Side-chain swaps in a minibinder for FliW

A phenylalanine sits on a loop of the flagellar assembly factor FliW, beside a proline and close to a second phenylalanine on a strand. This protein, from unclassified Candidatus Rokubacteria, is our target, and the binder is a helical design of 90 residues. Every structure and every verdict on binding here comes from computation, not measurement.

Target sequence: MTTVSASQLVYRSPKLGDVPYAPDDVLRFPQGLPGFERLREFLLVTRDECAPFIFLASLEDPTVALPLLPLPAAALHLEAPSAALVPLGETRAATVGYYAVVTIGPGAREITVNLRAPVVVNLDTRRGCQVILPDETLPLAAPLRV

Starting binder: MSKKLKKAKRLAKQALKEIEEAKKSSEPDAPLIAAYLKYVVLELIYEKLEDDEEEQKIVEEYLEELEEKLDKVVDKKYEEKLEKFVKFFS

Each step alters the parent sequence, the best binder so far, and is judged against it. Swaps are always in the binder and carry forward only where stated.

What happens if we change lysine 7 to tyrosine, glutamate 18 to tryptophan and isoleucine 33 to tyrosine? Lys7 forms a salt bridge with target Asp135 and a hydrogen bond to Thr137, Glu18 has no steady partner, and Ile33 rests on target Pro52 and Leu69.

Result: The variant ranks far worse, with no reliable bound pose. Lost charge pairing or added bulk could be responsible, but no single swap can be blamed.

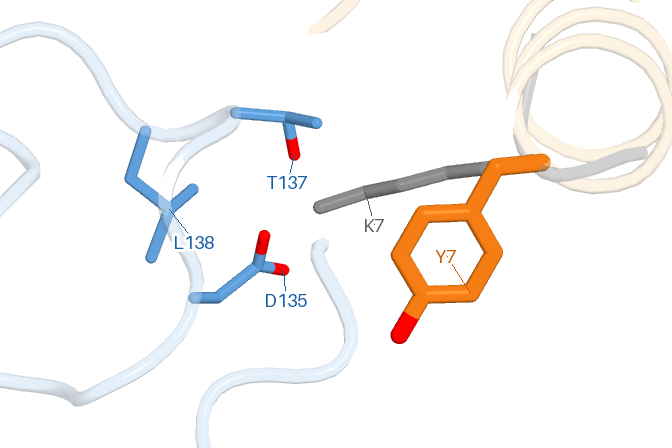
Lysine 7 to tyrosine, overlaid on the earlier pose near Asp135 and Thr137, with the old side chain gray, the new one orange and target residues blue. Each close-up shows one of several predicted models, with close polar atoms joined by dashes; the description keeps to bonds found in a majority of the models.

How does phenylalanine 85 to alanine fare? This ring on the fourth helix lies against target Phe53, Phe55, Pro67, Val102 and Ile104.

Result: The swap is predicted to be tolerated. Alanine reaches only Phe53, but binder Phe89 now meets that residue too, which may compensate.

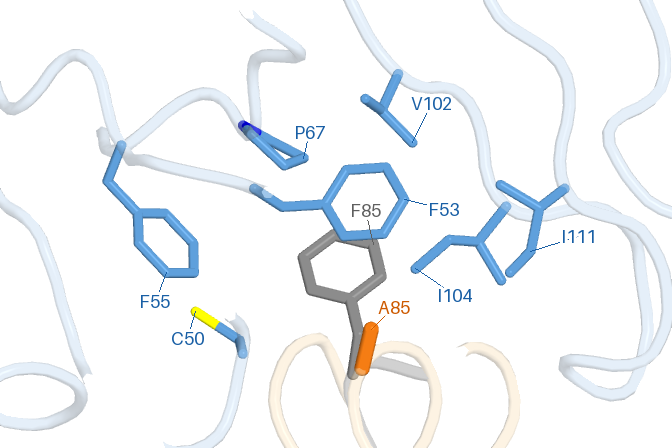
Phenylalanine 85 to alanine, with target Phe53, Phe55 and Pro67.

What about valine 41 to isoleucine, on the second helix? The valine only grazes target Leu76, Leu115, Thr137, Leu138 and Pro139.

Result: This ranks better, and Ile41 enters the parent sequence. It settles against target Leu115, Thr137 and Leu138, so the extra carbon probably closes a small, largely nonpolar gap.

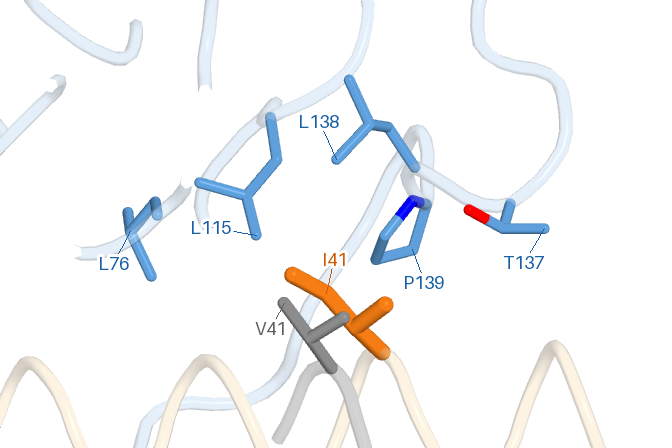
Valine 41 to isoleucine, among target Leu115, Thr137 and Leu138.

What follows from reversing a charge on the first helix, glutamate 18 to arginine? In this parent sequence, Glu18 just brushes target Ala75.

Result: It is expected to hurt badly, and the binder cannot be placed with confidence. So faint a contact does not explain so large a loss.

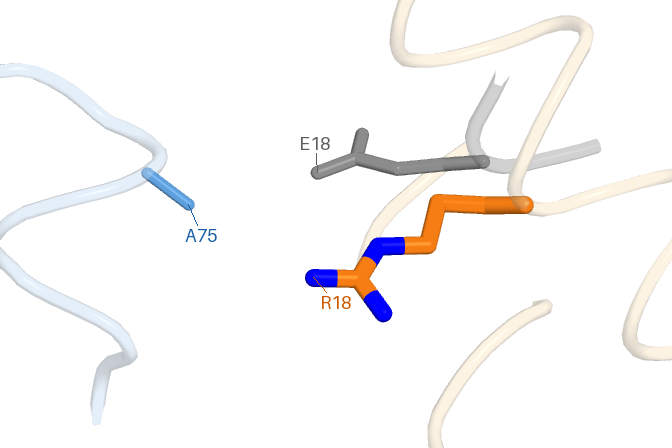
Glutamate 18 to arginine, beside target Ala75.

How does the second helix take leucine 37 to valine? The leucine leans on target Leu76 and Leu115.

Result: The ranking hardly moves. Valine keeps both partners, suggesting that a smaller hydrophobic group suffices. Elsewhere, binder Ile33 gains target Leu69 and Pro72, while binder Arg10 loses target His77.

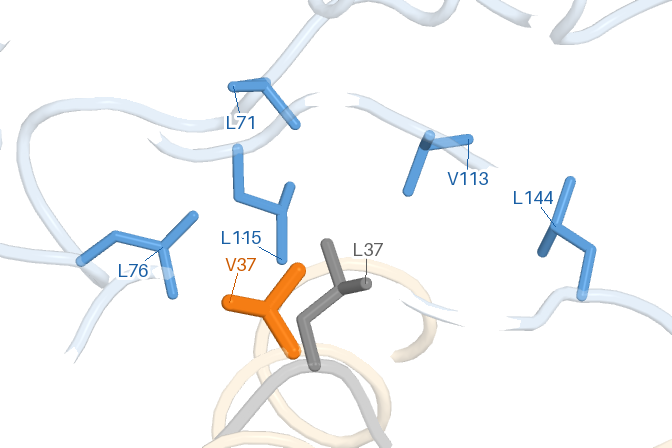
Leucine 37 to valine, with target Leu76 and Leu115.

And leucine 37 to tyrosine, starting from those same contacts with target Leu76 and Leu115?

Result: This is predicted to be severely damaging, leaving no dependable pose. In this parent sequence, at least, the larger ring may have trouble finding room.

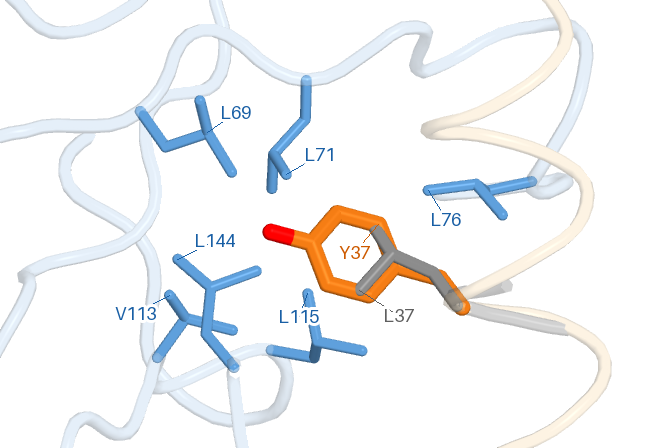
Leucine 37 to tyrosine, near target Leu69, Leu76 and Leu115.

What if one step combines lysine 7 to arginine, glutamine 14 to threonine and leucine 82 to valine? Lys7 engages target Asp135 and Thr137, Gln14 hydrogen bonds to target His77, and Leu82 sits against target Phe53 and Ile111.

Result: Together they rank far worse, and no convincing complex emerges. Each swap keeps its chemical class, so length or shape may matter, though we cannot tell where.

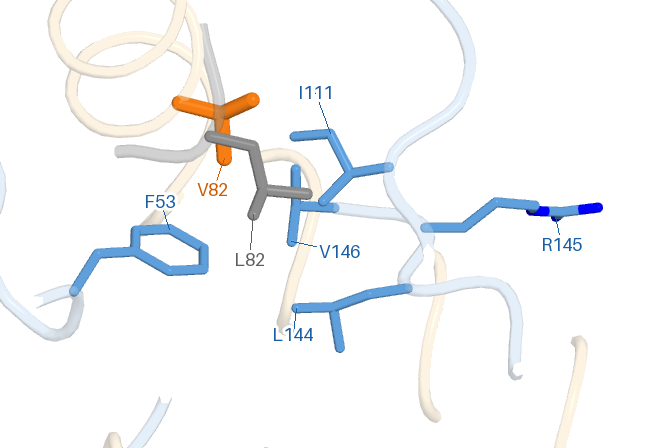
Leucine 82 to valine, with target Phe53 and Ile111.

What does serine 90 to glutamate do at the binder's tail? The serine skims target Lys15 and Ile104.

Result: It is expected neither to help nor to hurt. Glutamate only brushes target Lys15 and Ala108, forming no salt bridge.

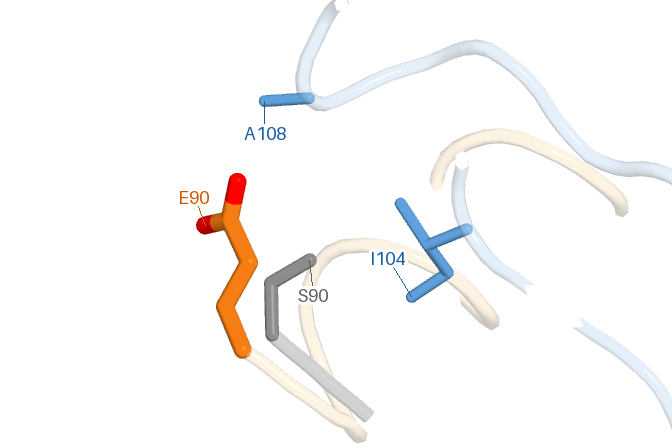
Serine 90 to glutamate, near target Ile104 and Ala108.

Where would you rank phenylalanine 88 to lysine? The ring touches target Leu16, Arg47, Cys50 and Phe55.

Result: It ranks worse, although lysine keeps Cys50 and forms a salt bridge with target Glu49. Binder Phe89 now leans on target Lys15 but loses its backbone hydrogen bond there, along with target Pro67 and Ile104. Disturbing this neighbor may cost more than the charge pair returns.

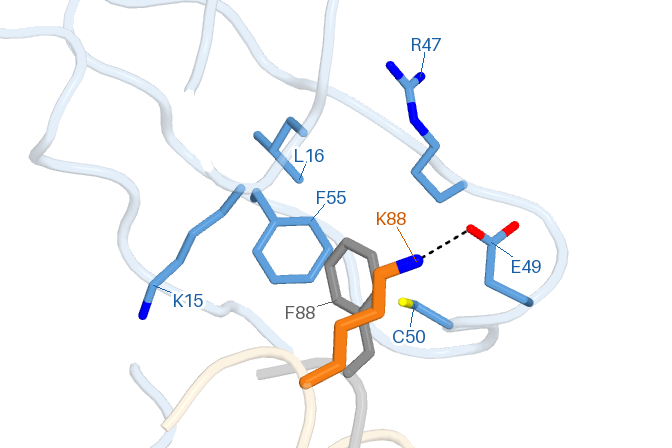
Phenylalanine 88 to lysine, with target Glu49, Cys50 and Phe55.

What comes of removing a charge, glutamate 83 to glutamine? This fourth-helix residue makes glancing contact with target Arg145.

Result: The change is predicted to be tolerated. Glutamine has no steady partner, and the original charge probably contributes little.

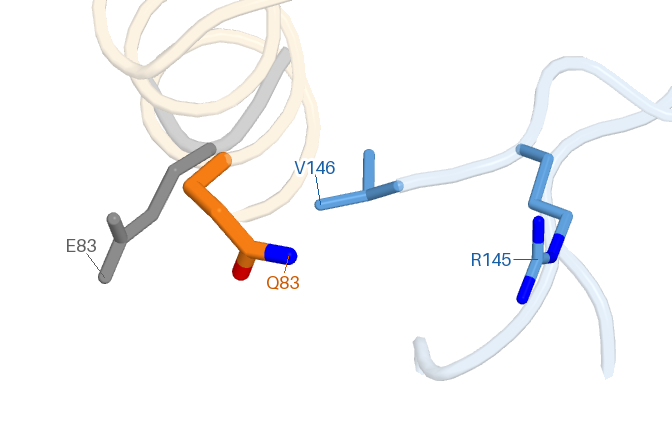
Glutamate 83 to glutamine, near target Arg145 and Val146.

How about lysine 9 to phenylalanine, tyrosine 36 to aspartate and leucine 44 to aspartate? Lys9 has no lasting target contact. Tyr36 lies along target Pro143, Leu144 and Val146 and hydrogen bonds to the backbone of Pro143 and Arg145, while Leu44 covers target Thr137, Leu138 and Pro139.

Result: The trio is expected to hurt. Phe9 finds no partner, Asp36 holds only target Arg145 and Val146, and Asp44 scarcely reaches the target. Thinner packing along this terminal loop is a plausible cause, though the swaps are not separated.

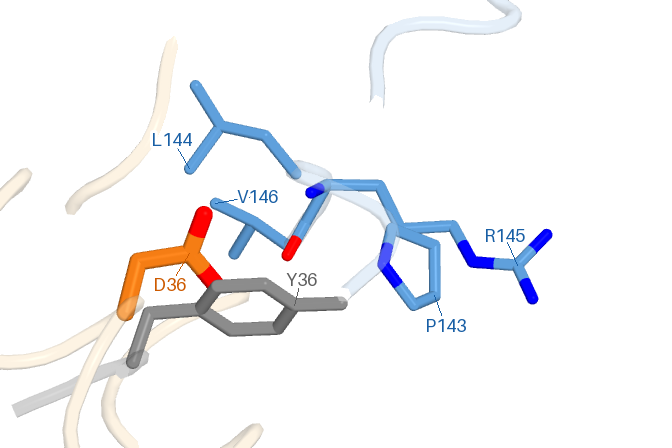
Tyrosine 36 to aspartate, along target Pro143 to Val146.

What do you expect from valine 40 to alanine? The valine meets Ala142 and Pro143 in that same target loop.

Result: It is predicted to be strongly advantageous, and Ala40 joins Ile41 in the parent sequence. Alanine keeps only Ala142, and a salt bridge appears between binder Glu79 and target Arg109. A smaller side chain may let the helix seat more comfortably.

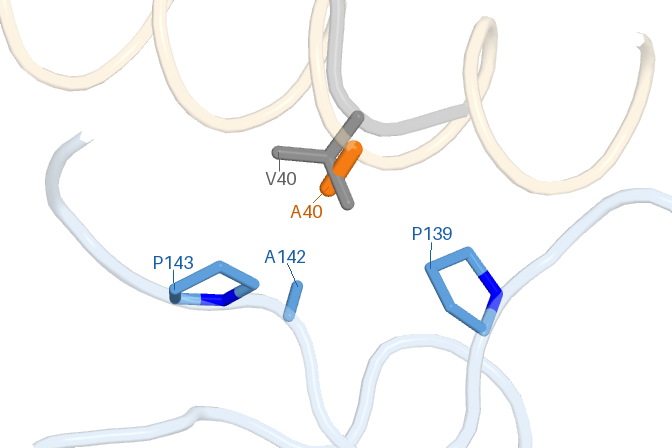
Valine 40 to alanine, facing target Ala142 and Pro143.

What if we combine aspartate 29 to valine, leucine 44 to glutamate and valine 86 to alanine? Asp29 has no steady partner, Leu44 still covers target Thr137 to Pro139, and Val86 touches target Ile104, Ala108 and Ile111.

Result: The variant ranks better, and all three swaps carry forward. Val29 grazes target Pro52, Glu44 keeps only Thr137, and Ala86 only Ala108. The Glu79 salt bridge goes, but binder Ile33, Leu37 and Lys81 gain target Phe53, Leu69 and the Glu49 backbone, respectively. The binder may be settling differently, with no one swap earning the credit.

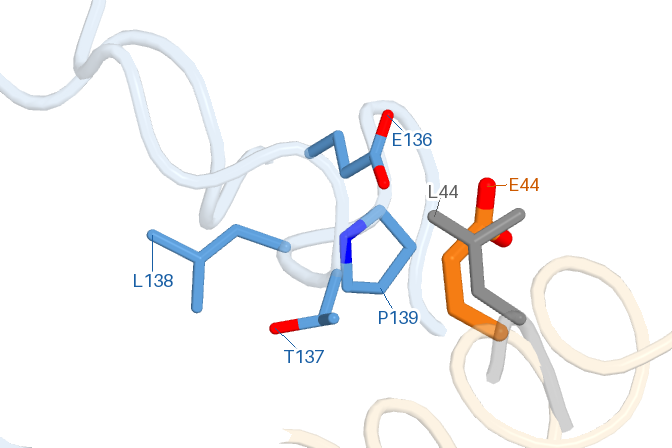
Leucine 44 to glutamate, beside target Glu136 to Pro139.

How does phenylalanine 88 to aspartate compare with this parent sequence? The ring now rests on target Leu16, Cys50 and Phe55.

Result: The two rank about level. Aspartate makes no steady contact, but binder Phe89 takes over Leu16 and Cys50, perhaps covering the loss. Both charge and parent sequence differ from the lysine step, so either could explain the contrast.

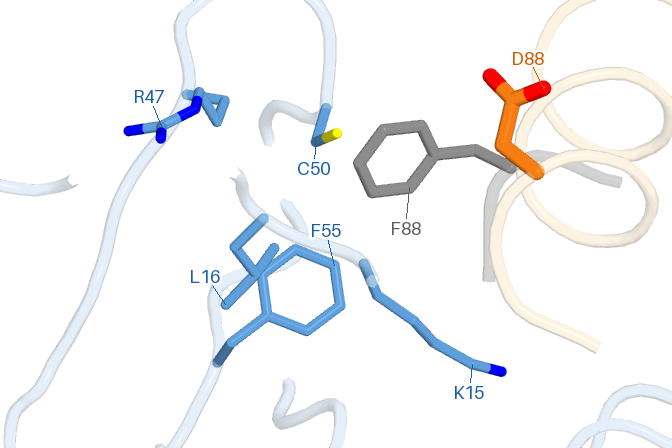
Phenylalanine 88 to aspartate, with target Leu16, Cys50 and Phe55.

What about serine 90 to glutamine, where the serine now lightly touches target Lys15?

Result: The swap is predicted to be tolerated. Glutamine reaches target Ile104 and Ala108 and hydrogen bonds to the backbone of Gly105. Contacts made by a flexible chain end may simply be worth little.

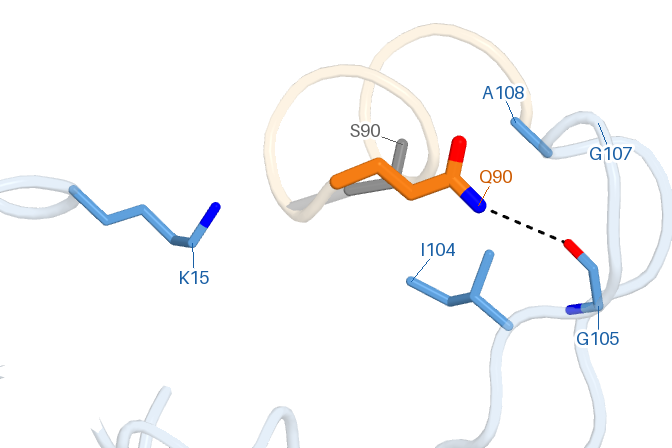
Serine 90 to glutamine, near target Ile104, Gly105 and Ala108.

Where does leucine 37 to glutamate land? The leucine currently sits against target Leu69 and Leu115.

Result: It ranks far worse, without a trustworthy pose. The likely reason is the cost of stripping water from a charged group to bury it among leucines.

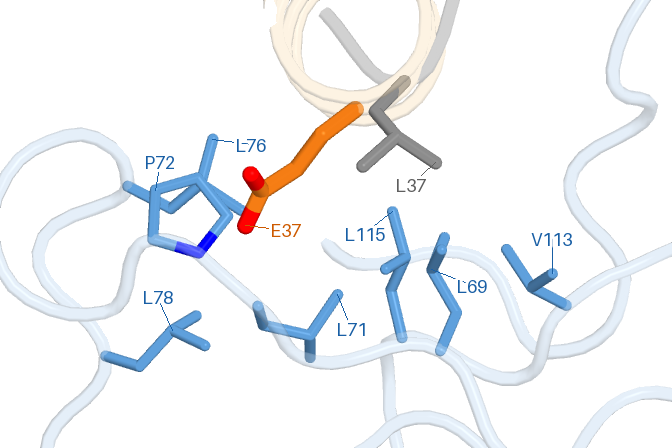
Leucine 37 to glutamate, overlaid on the earlier pose among target Leu69, Leu71 and Leu115.

What is the effect of alanine 86 to leucine? The alanine touches target Ala108.

Result: This is predicted to be damaging. Leucine adds target Ile104, but binder Ile33, Tyr39 and Phe89 lose target Phe53, Val146 and Ala65, respectively. Bulk here may nudge other parts of the interface apart.

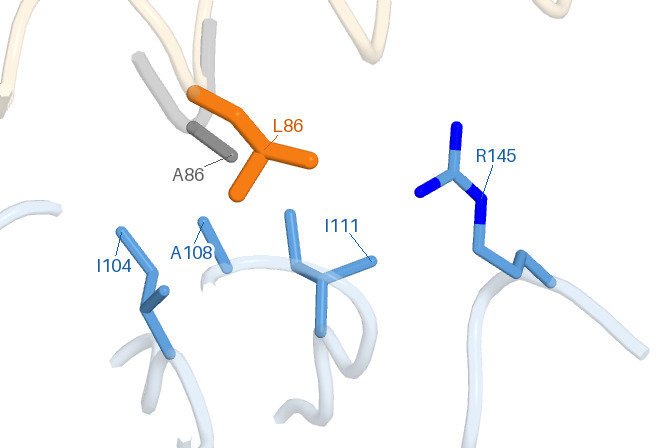
Alanine 86 to leucine, with target Ile104 and Ala108.

How do lysine 4 to leucine, leucine 37 to tyrosine and phenylalanine 89 to tryptophan fare together? Lys4 forms a salt bridge with target Glu136, and Leu37 meets target Leu69 and Leu115. Phe89 contacts target Lys15, Phe55, Ala65, Pro67 and Ile104, with a backbone hydrogen bond to Lys15.

Result: The ranking is essentially unchanged. Leu4 gives up the bridge and grazes target Thr137, while Trp89 keeps the old contacts and adds target Leu16. Tyr37 fits against target Leu71, Pro72, Val113 and Leu115 and hydrogen bonds to the Pro70 backbone. Since tyrosine alone ranks far worse in the earlier parent sequence, its effect apparently depends on the rest of the binder.

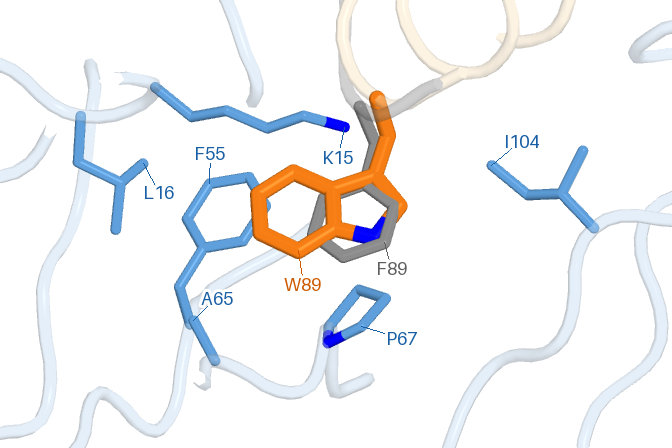
Phenylalanine 89 to tryptophan, among target Lys15, Leu16, Phe55 and Pro67.

What happens with isoleucine 45 to threonine? This second-helix residue rests on target Thr137.

Result: Little change is expected. Threonine keeps that contact, so a small polar group seems adequate. Binder Lys7 loses its hydrogen bond to Thr137 but gains contact with target His77.

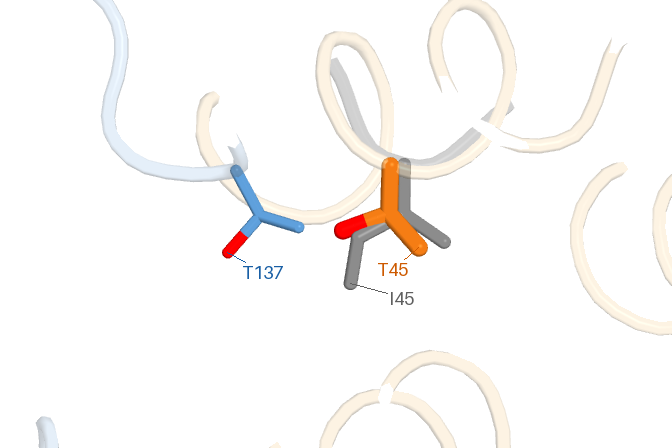
Isoleucine 45 to threonine, beside target Thr137.

The best design overall carries Val29, Ala40, Ile41, Glu44 and Ala86. It ranks far better than the start, and its interface is predicted with confidence.

Its sequence: MSKKLKKAKRLAKQALKEIEEAKKSSEPVAPLIAAYLKYAILEEIYEKLEDDEEEQKIVEEYLEELEEKLDKVVDKKYEEKLEKFAKFFS

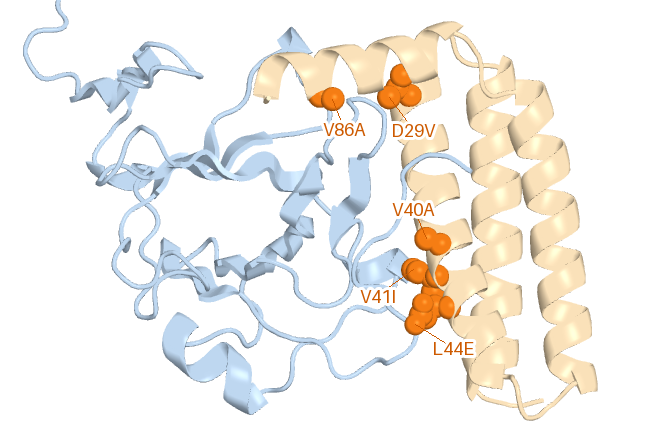
The whole final complex, with the target pale blue, the binder pale orange and side chains that differ from the start as orange spheres.

So what does FliW want from a binder? The predictions favor a closely fitted second helix, with a small alanine at 40 against target Ala142, isoleucine at 41 reaching target Leu115 and Leu138, and leucine or valine at 37 among the target's leucines. They disfavor glutamate at 37 and accept tyrosine in only one of two settings. Tyr36 lines the target's terminal loop, and position 45 can be polar. Val29, Glu44 and Ala86 are favored as a set.

On the fourth helix, the best model spreads hydrophobic Leu82, Phe85, Phe88 and Phe89 over the patch around target Phe53 and Phe55. The ring at 85 or at 88 can be spared in variants where Phe89 picks up contacts, but lysine at 88 and leucine at 86 are expected to hurt. Positions 83 and 90 are indifferent to the swaps tried.

On the first helix, the predictions favor keeping Glu18 and avoiding arginine there. Keeping Lys7 opposite target Asp135 also looks prudent, although that position is only ever changed alongside others.